Q: The target is a polymerase nucleotidyl transferase domain-containing protein from Thermoproteaceae: MDKWIEIAKAREGEIRARVKQYITERCPSADVVLFGSRARGDYHALSDWDLAIITPAGKYAVVHEEFGQAVYLPLSALNDILTSSMLILDIAHDGVLLCGKGDYWHILLKKVKEYVSEKGLIRTREGWYPAAAEQAL

The starting antibody Fv, numbered sequentially along each chain, is: VH: EVKLEESGGGLVQPGGSMKLSCVASRFSFKYRAYNWVRQSPEKGLEWVAQINPESYDYATHYAESVKGRFTISRDDSKSSVYLQMNNLRAEDTGIYYCTGSTFDNWGQGTLVTVSA VL: DIVMTQAAPSVPVTPGESVSISCRSSKSLLFFELFNELYWFLQRPGQSPQLLIYRADNRHSGVPDRFSGSGSGTAFTLRISRVEAEDVGVYYCMQNLQVPRTFGAGTKLELK

Modelled complex:
């Protein structure tokens, strides 16, 4: 019984070390943002580590890692991504900057704020909806 | 490269007012939070106030010892941060530094002396 | 508020020696279970503070490798190997986990 608890704690520790290394390696060239349940504080020990890797340029990608997901968000593609995905809205709403100078993260936040305002979106438990739809409830 | 330069310090009587300025040179000023930190022989280094960038609606935070008396502000077009200090007290005496949110760059400081 | 304690107000040293400076916090500085938000600064006489170590164990750019940080949670150490004359000054720890940001009282490194 105690041996199995020690193995589980060692595994959890290995994942945290990998996440920390993954983040640290990218800090010099990107802003790294934690999002999802861990950023909101409604997580458990087995919850995913959800990371956004924000750069000025590059390719948008969602990469599945052992620890969770890494979402690569180039600012150069942000307008296109906003028209096709609500994920960036959630990242902006919940996200916590973990490392980087913050310039890219704050640019993303401003663009999302403008987009949300322009489209009249509000956040509910079910997602992002126009304010007119909320009034109908 | 970041260069921060504080100014506006000097001698002031208790109950008086003073405004400090911090000018940043040629970098992405508008995307960053900024802090004032003061230093005195009695209290050492003491964080005073923070102002966030536009992306956080310029939200401000203050040390309890200065709330209601000090106001931090910024002007992104001038790459400047300000500290308006009112109802000054002897314990506000010190060197006031401007620094960014990662505390990796500090200005040279400006001396504020509150004395009768 | 998180209280930062540097128990030693000064540490005498001979050039070439190695020294350690301790800092403790009244609350864990661990941020999202990943990073300890503990920062070390050096203030040389007549100068502004300069960042040495961020997040407990990361050297700031341009800081010599004879400076190293360690510790986790509530107990932290700055180690200076082969102390040089230019290392004289006051060393401060700071927590950057929450507002108000708080500093230790400082530890003065003095030549014997």
């Amino acid at each position: 019984m105690d041996k199995w608890i020690e193995i589980a704690k060692a595994r959890e520790g290995e994942i945290r070390a990998r996440v920390k290394q993954y983040i640290t390696e990218r800090c010099p060239s990107a802003d790294v943002v934690l999002f999802g349940s861990r950023a909101r504080g409604d997580y458990h020990a087995l919850s995913d580590w959800d990371l956004a890797i924000i750069t000025p340029a590059g390719k948008y990608a969602v990469v599945h890692e052992e620890f969770g997901q890494a979402v690569y968000l180039p600012l150069s593609a942000l307008n296109d991504i906003l028209t096709s995905s609500m994920l960036i809205l959630d990242i902006a709403h919940d996200g916590v900057l973990l490392c980087g100078k913050g310039d890219y993260w704050h640019i993303l936040l401003k663009k999302v704020k403008e987009y949300v305002s322009e489209k009249g979106l509000i956040r509910t438990r079910e997602g992002w909806y126009p304010a007119a739809a909320e009034q109908a409830l | 490269e970041v260069k921060l330069e504080e100014s506006g310090g000097g001698l002031v009587q208790p109950g008086g007012s003073m405004k400090l300025s911090c000018v940043a040179s040629r970098f992405s000023f508008k995307y960053r939070a900024y802090n004032w930190v003061r230093q005195s022989p009695e209290k050492g280094l003491e964080w005073v106030a923070q102002i966030n960038p536009e992306s956080y609606d310029y939200a401000t935070h203050y040390a309890e010892s200065v709330k209601g008396r000090f106001t931090i502000s910024r002007d992104d077009s001038k790459s400047s941060v300000y500290l308006q200090m009112n109802n000054l007290r002897a314990e506000d005496t010190g060197i006031y530094y401007c620094t960014g949110s990662t505390f990796d760059n500090w200005g040279q400081g400006t001396l504020v002396t509150v004395s009768a | 508020d998180i209280v930062m304690t540097q128990a030693a107000p000064s540490v005498p040293v001979t050039p070439g020696e190695s020294v350690s400076i301790s800092c403790r916090s009244s609350k864990s500085l661990l941020f999202f279970e990943l990073f300890n938000e503990l920062y070390w600064f050096l203030q040389r006489p007549g100068q502004s503070p300069q960042l040495l170590i961020y997040r407990a164990d990361n050297r700031h750019s341009g800081v010599p490798d004879r400076f190293s940080g360690s510790g986790s949670g509530t107990a932290f150490t700055l180690r200076i190997s082969r102390v040089e004359a230019e290392d004289v000054g006051v060393y401060y720890c700071m927590q950057n986990l929450q507002v108000p940001r708080t500093f230790g009282a400082g530890t003065k490194l003095e030549l014997k």

A: All structures and binding effects here are computed estimates that await experimental confirmation.

Q: Heavy-chain T102H with light-chain N58E would impair predicted recognition of the target. True?

A: Not true; predicted recognition improves, and this candidate becomes the incumbent. Neither original residue has a steady contact. The histidine hydrogen-bonds to the backbone of target K101, while the glutamate only grazes target T24. The new bond may help, though neither substitution is tested alone.

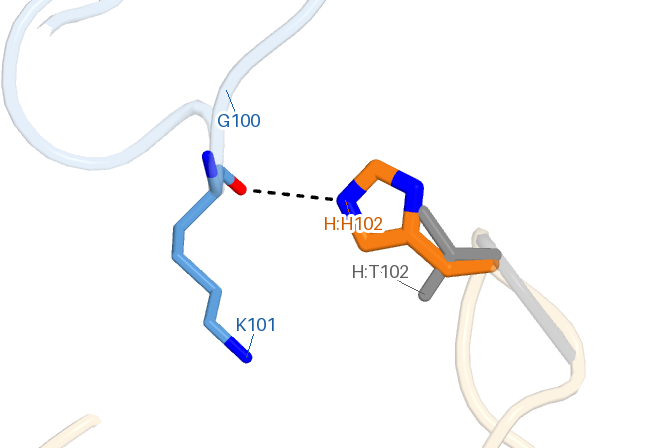
Heavy-chain T102H near target G100 and K101, with the old side chain gray, the new one orange and target residues blue. Throughout, dashed lines are the polar contacts of just the one model drawn; the description keeps to bonds found in a majority of the models.

Q: Does heavy-chain E54F/D104P render the modelled binder less effective?

A: Yes, less effective in the prediction. In CDR-H2, position 54 trades a salt bridge with target K110 for packing against it, plausibly a poor exchange beside a positive charge. Proline in CDR-H3 loses a faint contact with target K101.

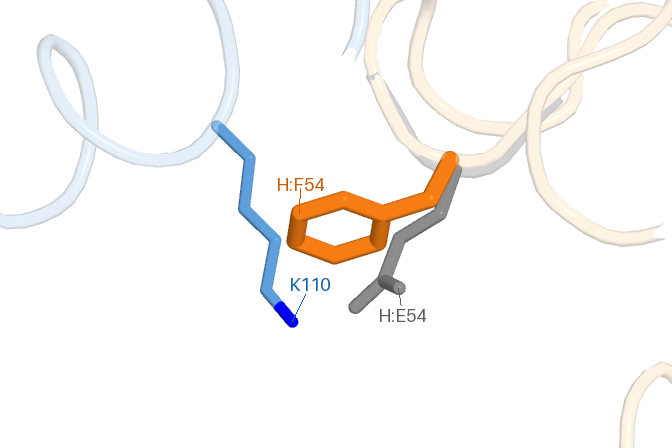
Heavy-chain E54F beside target K110.

Q: Heavy-chain P53S/E54F: keep or toss?

A: Toss; predicted binding worsens greatly. Proline rests against target H106, which serine hardly reaches. Phenylalanine lies against target K110 and K113 but again forfeits the salt bridge. Heavy-chain Y31 also shifts, leaving target D103 and gaining a backbone hydrogen bond with H106.

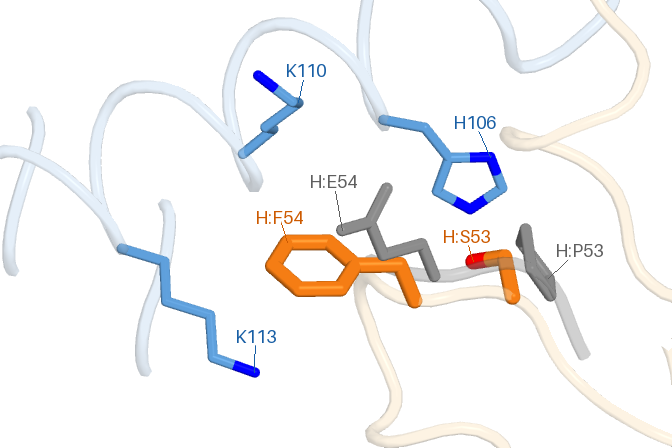
Heavy-chain P53S/E54F with target H106, K110 and K113.

Q: Is the target expected to be bound less tightly after light-chain F31Y/R55T?

A: Yes, less tightly, as modelled. Tyrosine in CDR-L1 retains packing with target V96 but not L98, and threonine in CDR-L2 loses arginine's hydrogen bond to that leucine's backbone. Either loss could matter.

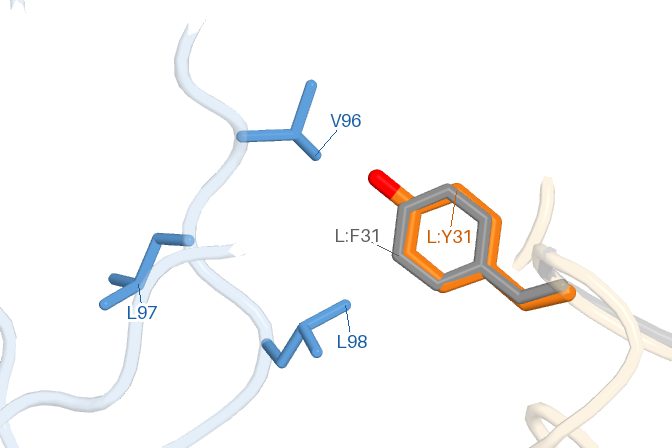
Light-chain F31Y beside target V96, L97 and L98.

Q: Is heavy-chain S55D with light-chain F35Y an upgrade or a downgrade?

A: A large predicted downgrade. In the incumbent, the serine hydrogen-bonds to target H106 and nestles against it and L109, while the phenylalanine meets target K20 and I23. The candidate cannot be placed reliably, so there are no new contacts to explain the drop.

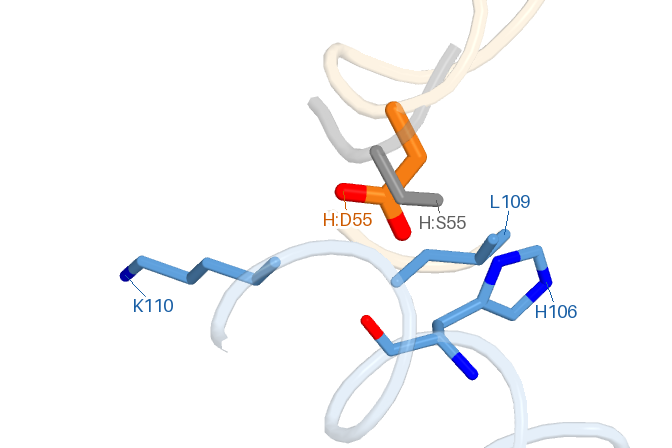
Heavy-chain S55D among target H106, L109 and K110.

Q: Light-chain F32M/D57E would impair predicted recognition. True?

A: Not true; computed recognition stays about steady, and the incumbent remains. Methionine preserves phenylalanine's hydrophobic contacts with target L34 and V96 and adds L98. Glutamate keeps aspartate's salt bridge to target K20. Similar chemistry probably explains the similar result.

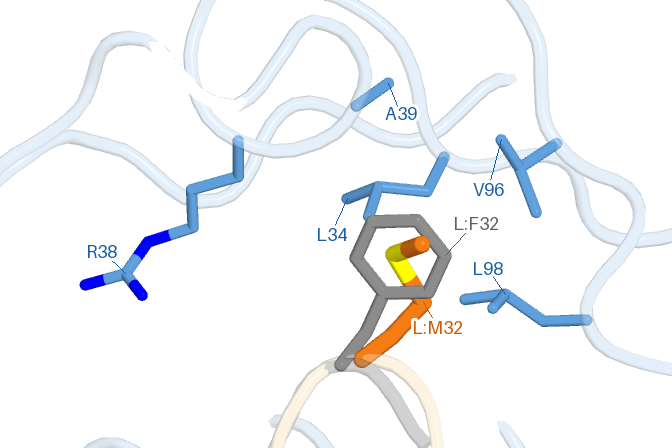
Light-chain F32M with target L34, V96 and L98.

Q: Does heavy-chain D57E with light-chain R55L make the modelled binder less effective?

A: Yes, far less effective by prediction. The incumbent's aspartate pairs with target K113, and its arginine bonds to the backbone of target L98. Leucine's side chain cannot form that hydrogen bond, but no trustworthy arrangement emerges, leaving the cause uncertain.

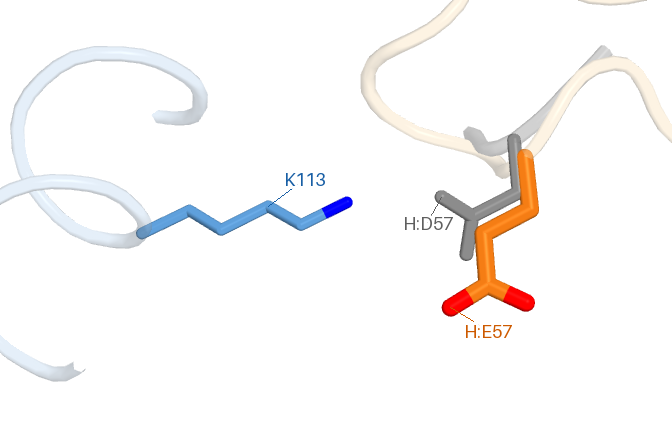
Heavy-chain D57E beside target K113.

Q: Heavy-chain K30E with light-chain F31R: keep or toss?

A: Keep; predicted binding improves, making this the incumbent. Heavy-chain position 30 has no steady contact before or after. Arginine only brushes target V96, L97 and L98, where phenylalanine packs against V96 and L98, though light-chain F32 now reaches target L98. These contacts do not readily explain the gain.

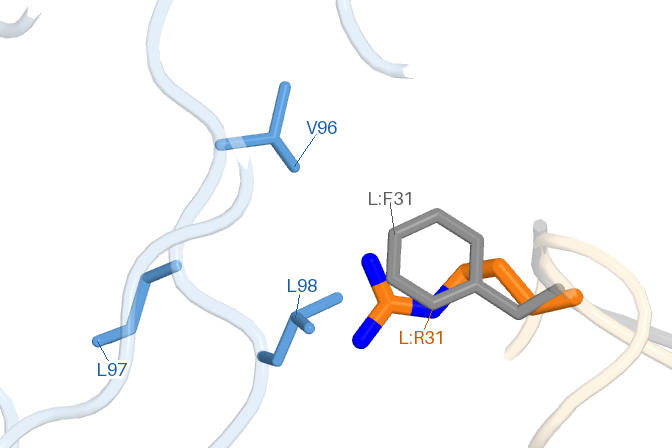
Light-chain F31R alongside target V96, L97 and L98.

Q: Will the modelled grip loosen after heavy-chain S55L with light-chain F35I?

A: Yes, the target is predicted to be bound much less tightly. Leucine keeps serine's packing but loses the hydrogen bond to target H106. Light-chain position 35 leaves target K20 and I23 for L98. Despite some gains elsewhere, heavy-chain E54 loses its bridge to target K110, and heavy-chain Y56 loses target W105 and L109, suggesting a disturbed CDR-H2.

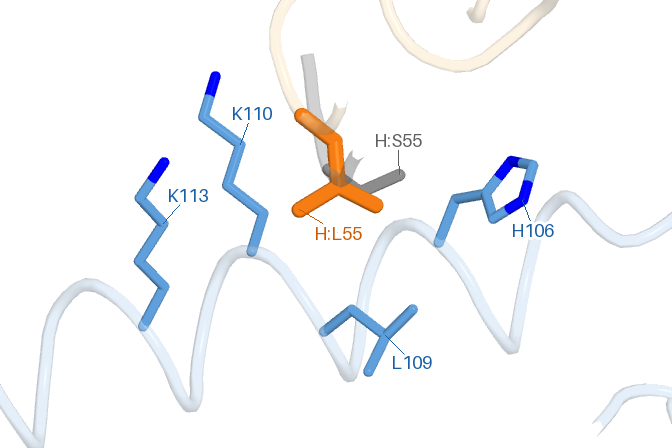
Heavy-chain S55L with target H106, L109, K110 and K113.

Q: Is heavy-chain R32Y/E54D an upgrade or a downgrade?

A: Neither; a predicted sideways move, so the incumbent stays. Tyrosine replaces arginine's salt bridge to target D103 with a hydrogen bond. The shorter acid at 54 switches its bridge from target K110 to K113. Both retain polar partners, which may be enough.

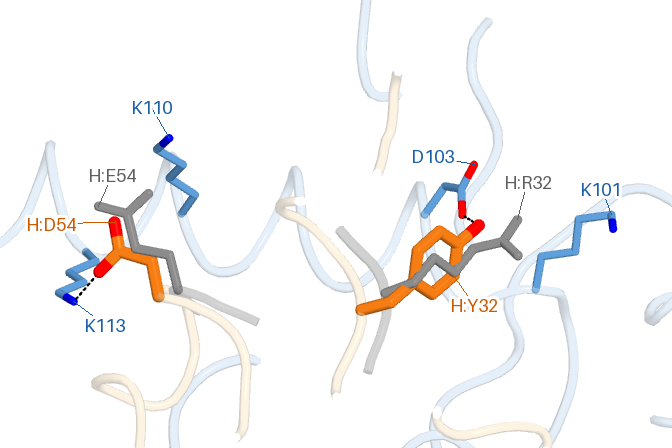
Heavy-chain R32Y/E54D with target K101, D103, K110 and K113.

Q: Light-chain L34V/E58R would impair predicted recognition. True?

A: True, modelled recognition suffers badly. Valine still meets target W49 but exchanges V19 for R16. Arginine hydrogen-bonds to and rests on target T24, which glutamate merely skims. Light-chain D57 gains a bridge to target K20, while heavy-chain E54 loses its bridge to target K110. The shorter valine may fit this hydrophobic patch poorly, but its effect is not isolated.

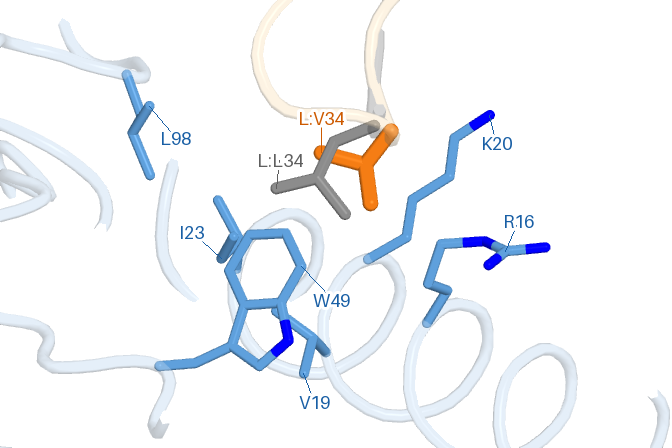
Light-chain L34V among target R16, V19, K20 and W49.

Q: Does light-chain F32M/F35Y render the modelled binder less effective?

A: No; it is predicted to be about equally effective, and the incumbent stands. Methionine holds target L34 and V96 but loses L98. Tyrosine holds target K20 and swaps I23 for L98. Its tolerance here hints that heavy-chain S55D drives the earlier drop, although the backgrounds differ.

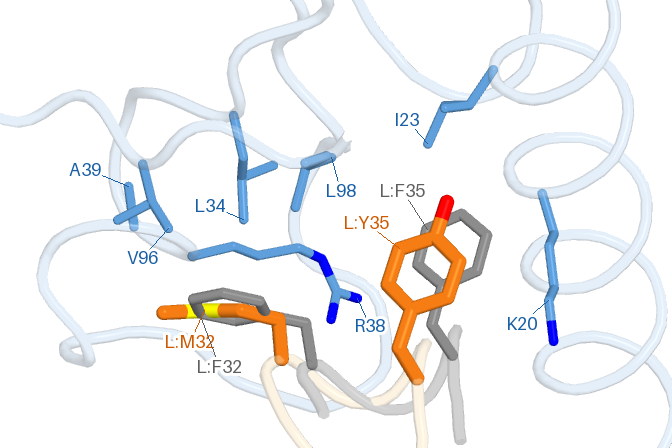
Light-chain F32M/F35Y with target K20, I23, L34, V96 and L98.

Q: Heavy-chain S28Y with light-chain E33D: keep or toss?

A: Keep; computed binding improves, giving a new incumbent. In CDR-H1, tyrosine replaces serine's hydrogen bond to target D103 with packing against D103 and I107. Aspartate loses glutamate's bridge to target R16 and sits near the like-charged target E12. That apparent cost may be outweighed by the tyrosine's packing and other gains: heavy-chain Y31 meets target K110, heavy-chain D104 bridges to target K101, and light-chain R31 bonds to the backbone of target L97.

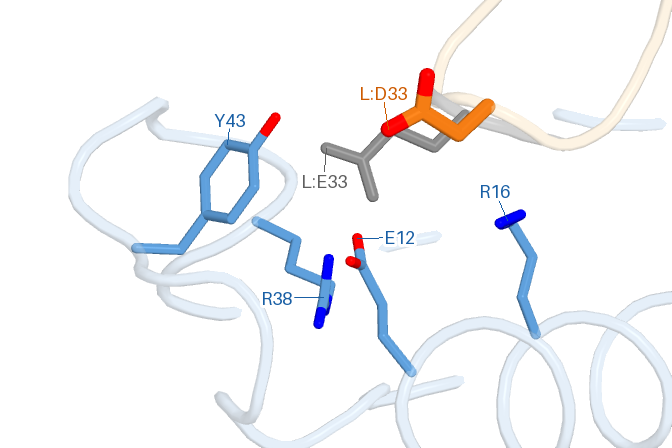
Light-chain E33D near target E12, R16, R38 and Y43.

Q: Is the target expected to be bound less tightly after heavy-chain Y56K with light-chain L34G?

A: Yes, far less tightly by prediction. The incumbent's tyrosine hydrogen-bonds to target W105 and lies against H106 and L109, while its leucine contacts target R16, V19, K20 and W49. Losing the ring and the leucine side chain plausibly weakens both patches, but the candidate's placement is too uncertain to tell.

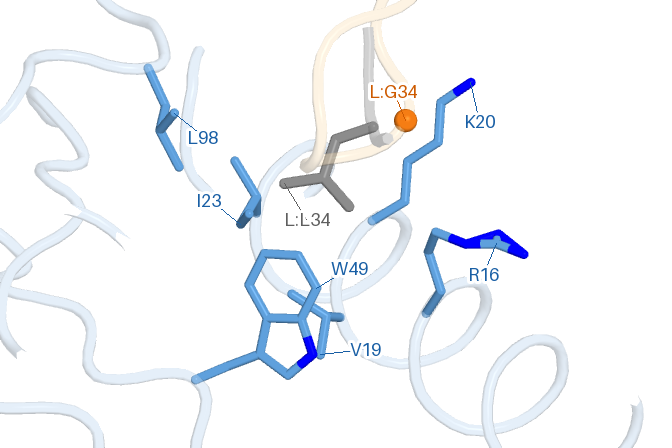
Light-chain L34G, overlaid on the incumbent's pose, with target R16, V19, K20 and W49.

Q: Is heavy-chain Y31F/R32F an upgrade or a downgrade?

A: A steep predicted downgrade. Tyrosine sits against target H106, I107 and K110, and arginine pairs with target D103. The phenylalanines remove a hydroxyl and a positive charge. Without a dependable bound structure, neither loss can be singled out.

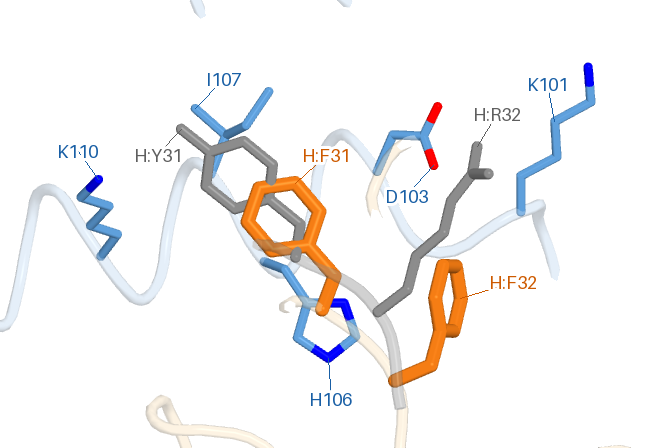
Heavy-chain Y31F/R32F with target D103, H106, I107 and K110.

Q: Which design is best overall?

A: The one carrying heavy-chain S28Y/K30E/T102H and light-chain F31R/E33D/N58E. It has a confidently modelled interface and is predicted to bind far better than the start: VH: EVKLEESGGGLVQPGGSMKLSCVASRFYFEYRAYNWVRQSPEKGLEWVAQINPESYDYATHYAESVKGRFTISRDDSKSSVYLQMNNLRAEDTGIYYCTGSHFDNWGQGTLVTVSA VL: DIVMTQAAPSVPVTPGESVSISCRSSKSLLRFDLFNELYWFLQRPGQSPQLLIYRADERHSGVPDRFSGSGSGTAFTLRISRVEAEDVGVYYCMQNLQVPRTFGAGTKLELK

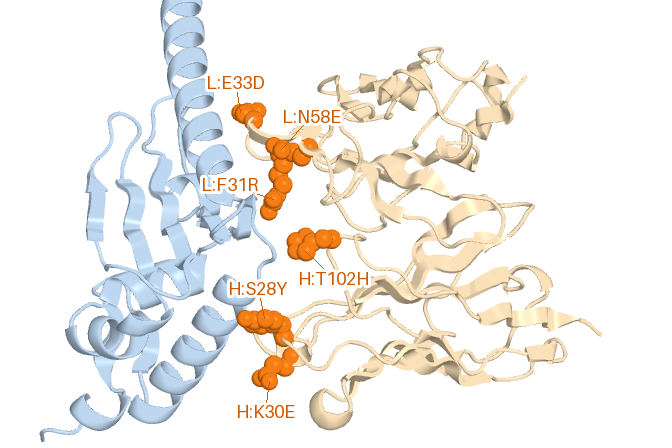
The final complex, with the target pale blue, the binder pale orange and side chains that differ from the start as orange spheres.

Q: What does this target want from a binder?

A: Along the target helix from D103 to K113, the predictions favor heavy-chain tyrosines at 28, 31 and 56, proline at 53 and a small hydrogen-bonding serine at 55. They also favor complementary charges: heavy-chain R32 for target D103, and heavy-chain acids at 30, 54, 57 and 104 near the target's lysines. Heavy-chain H102 adds a bond to the backbone of target K101.

On the light chain, they favor leucine at 34, phenylalanine or methionine at 32 and an aromatic ring at 35 against the target's hydrophobic patch, with light-chain R31 reaching the target backbone.

Candidates fare worse in the predictions when they put phenylalanine at heavy-chain 54, replace heavy-chain S55 or light-chain R55, or shrink light-chain L34. Those are the changes to avoid, although each comes paired with another substitution, so every single-position lesson is an inference.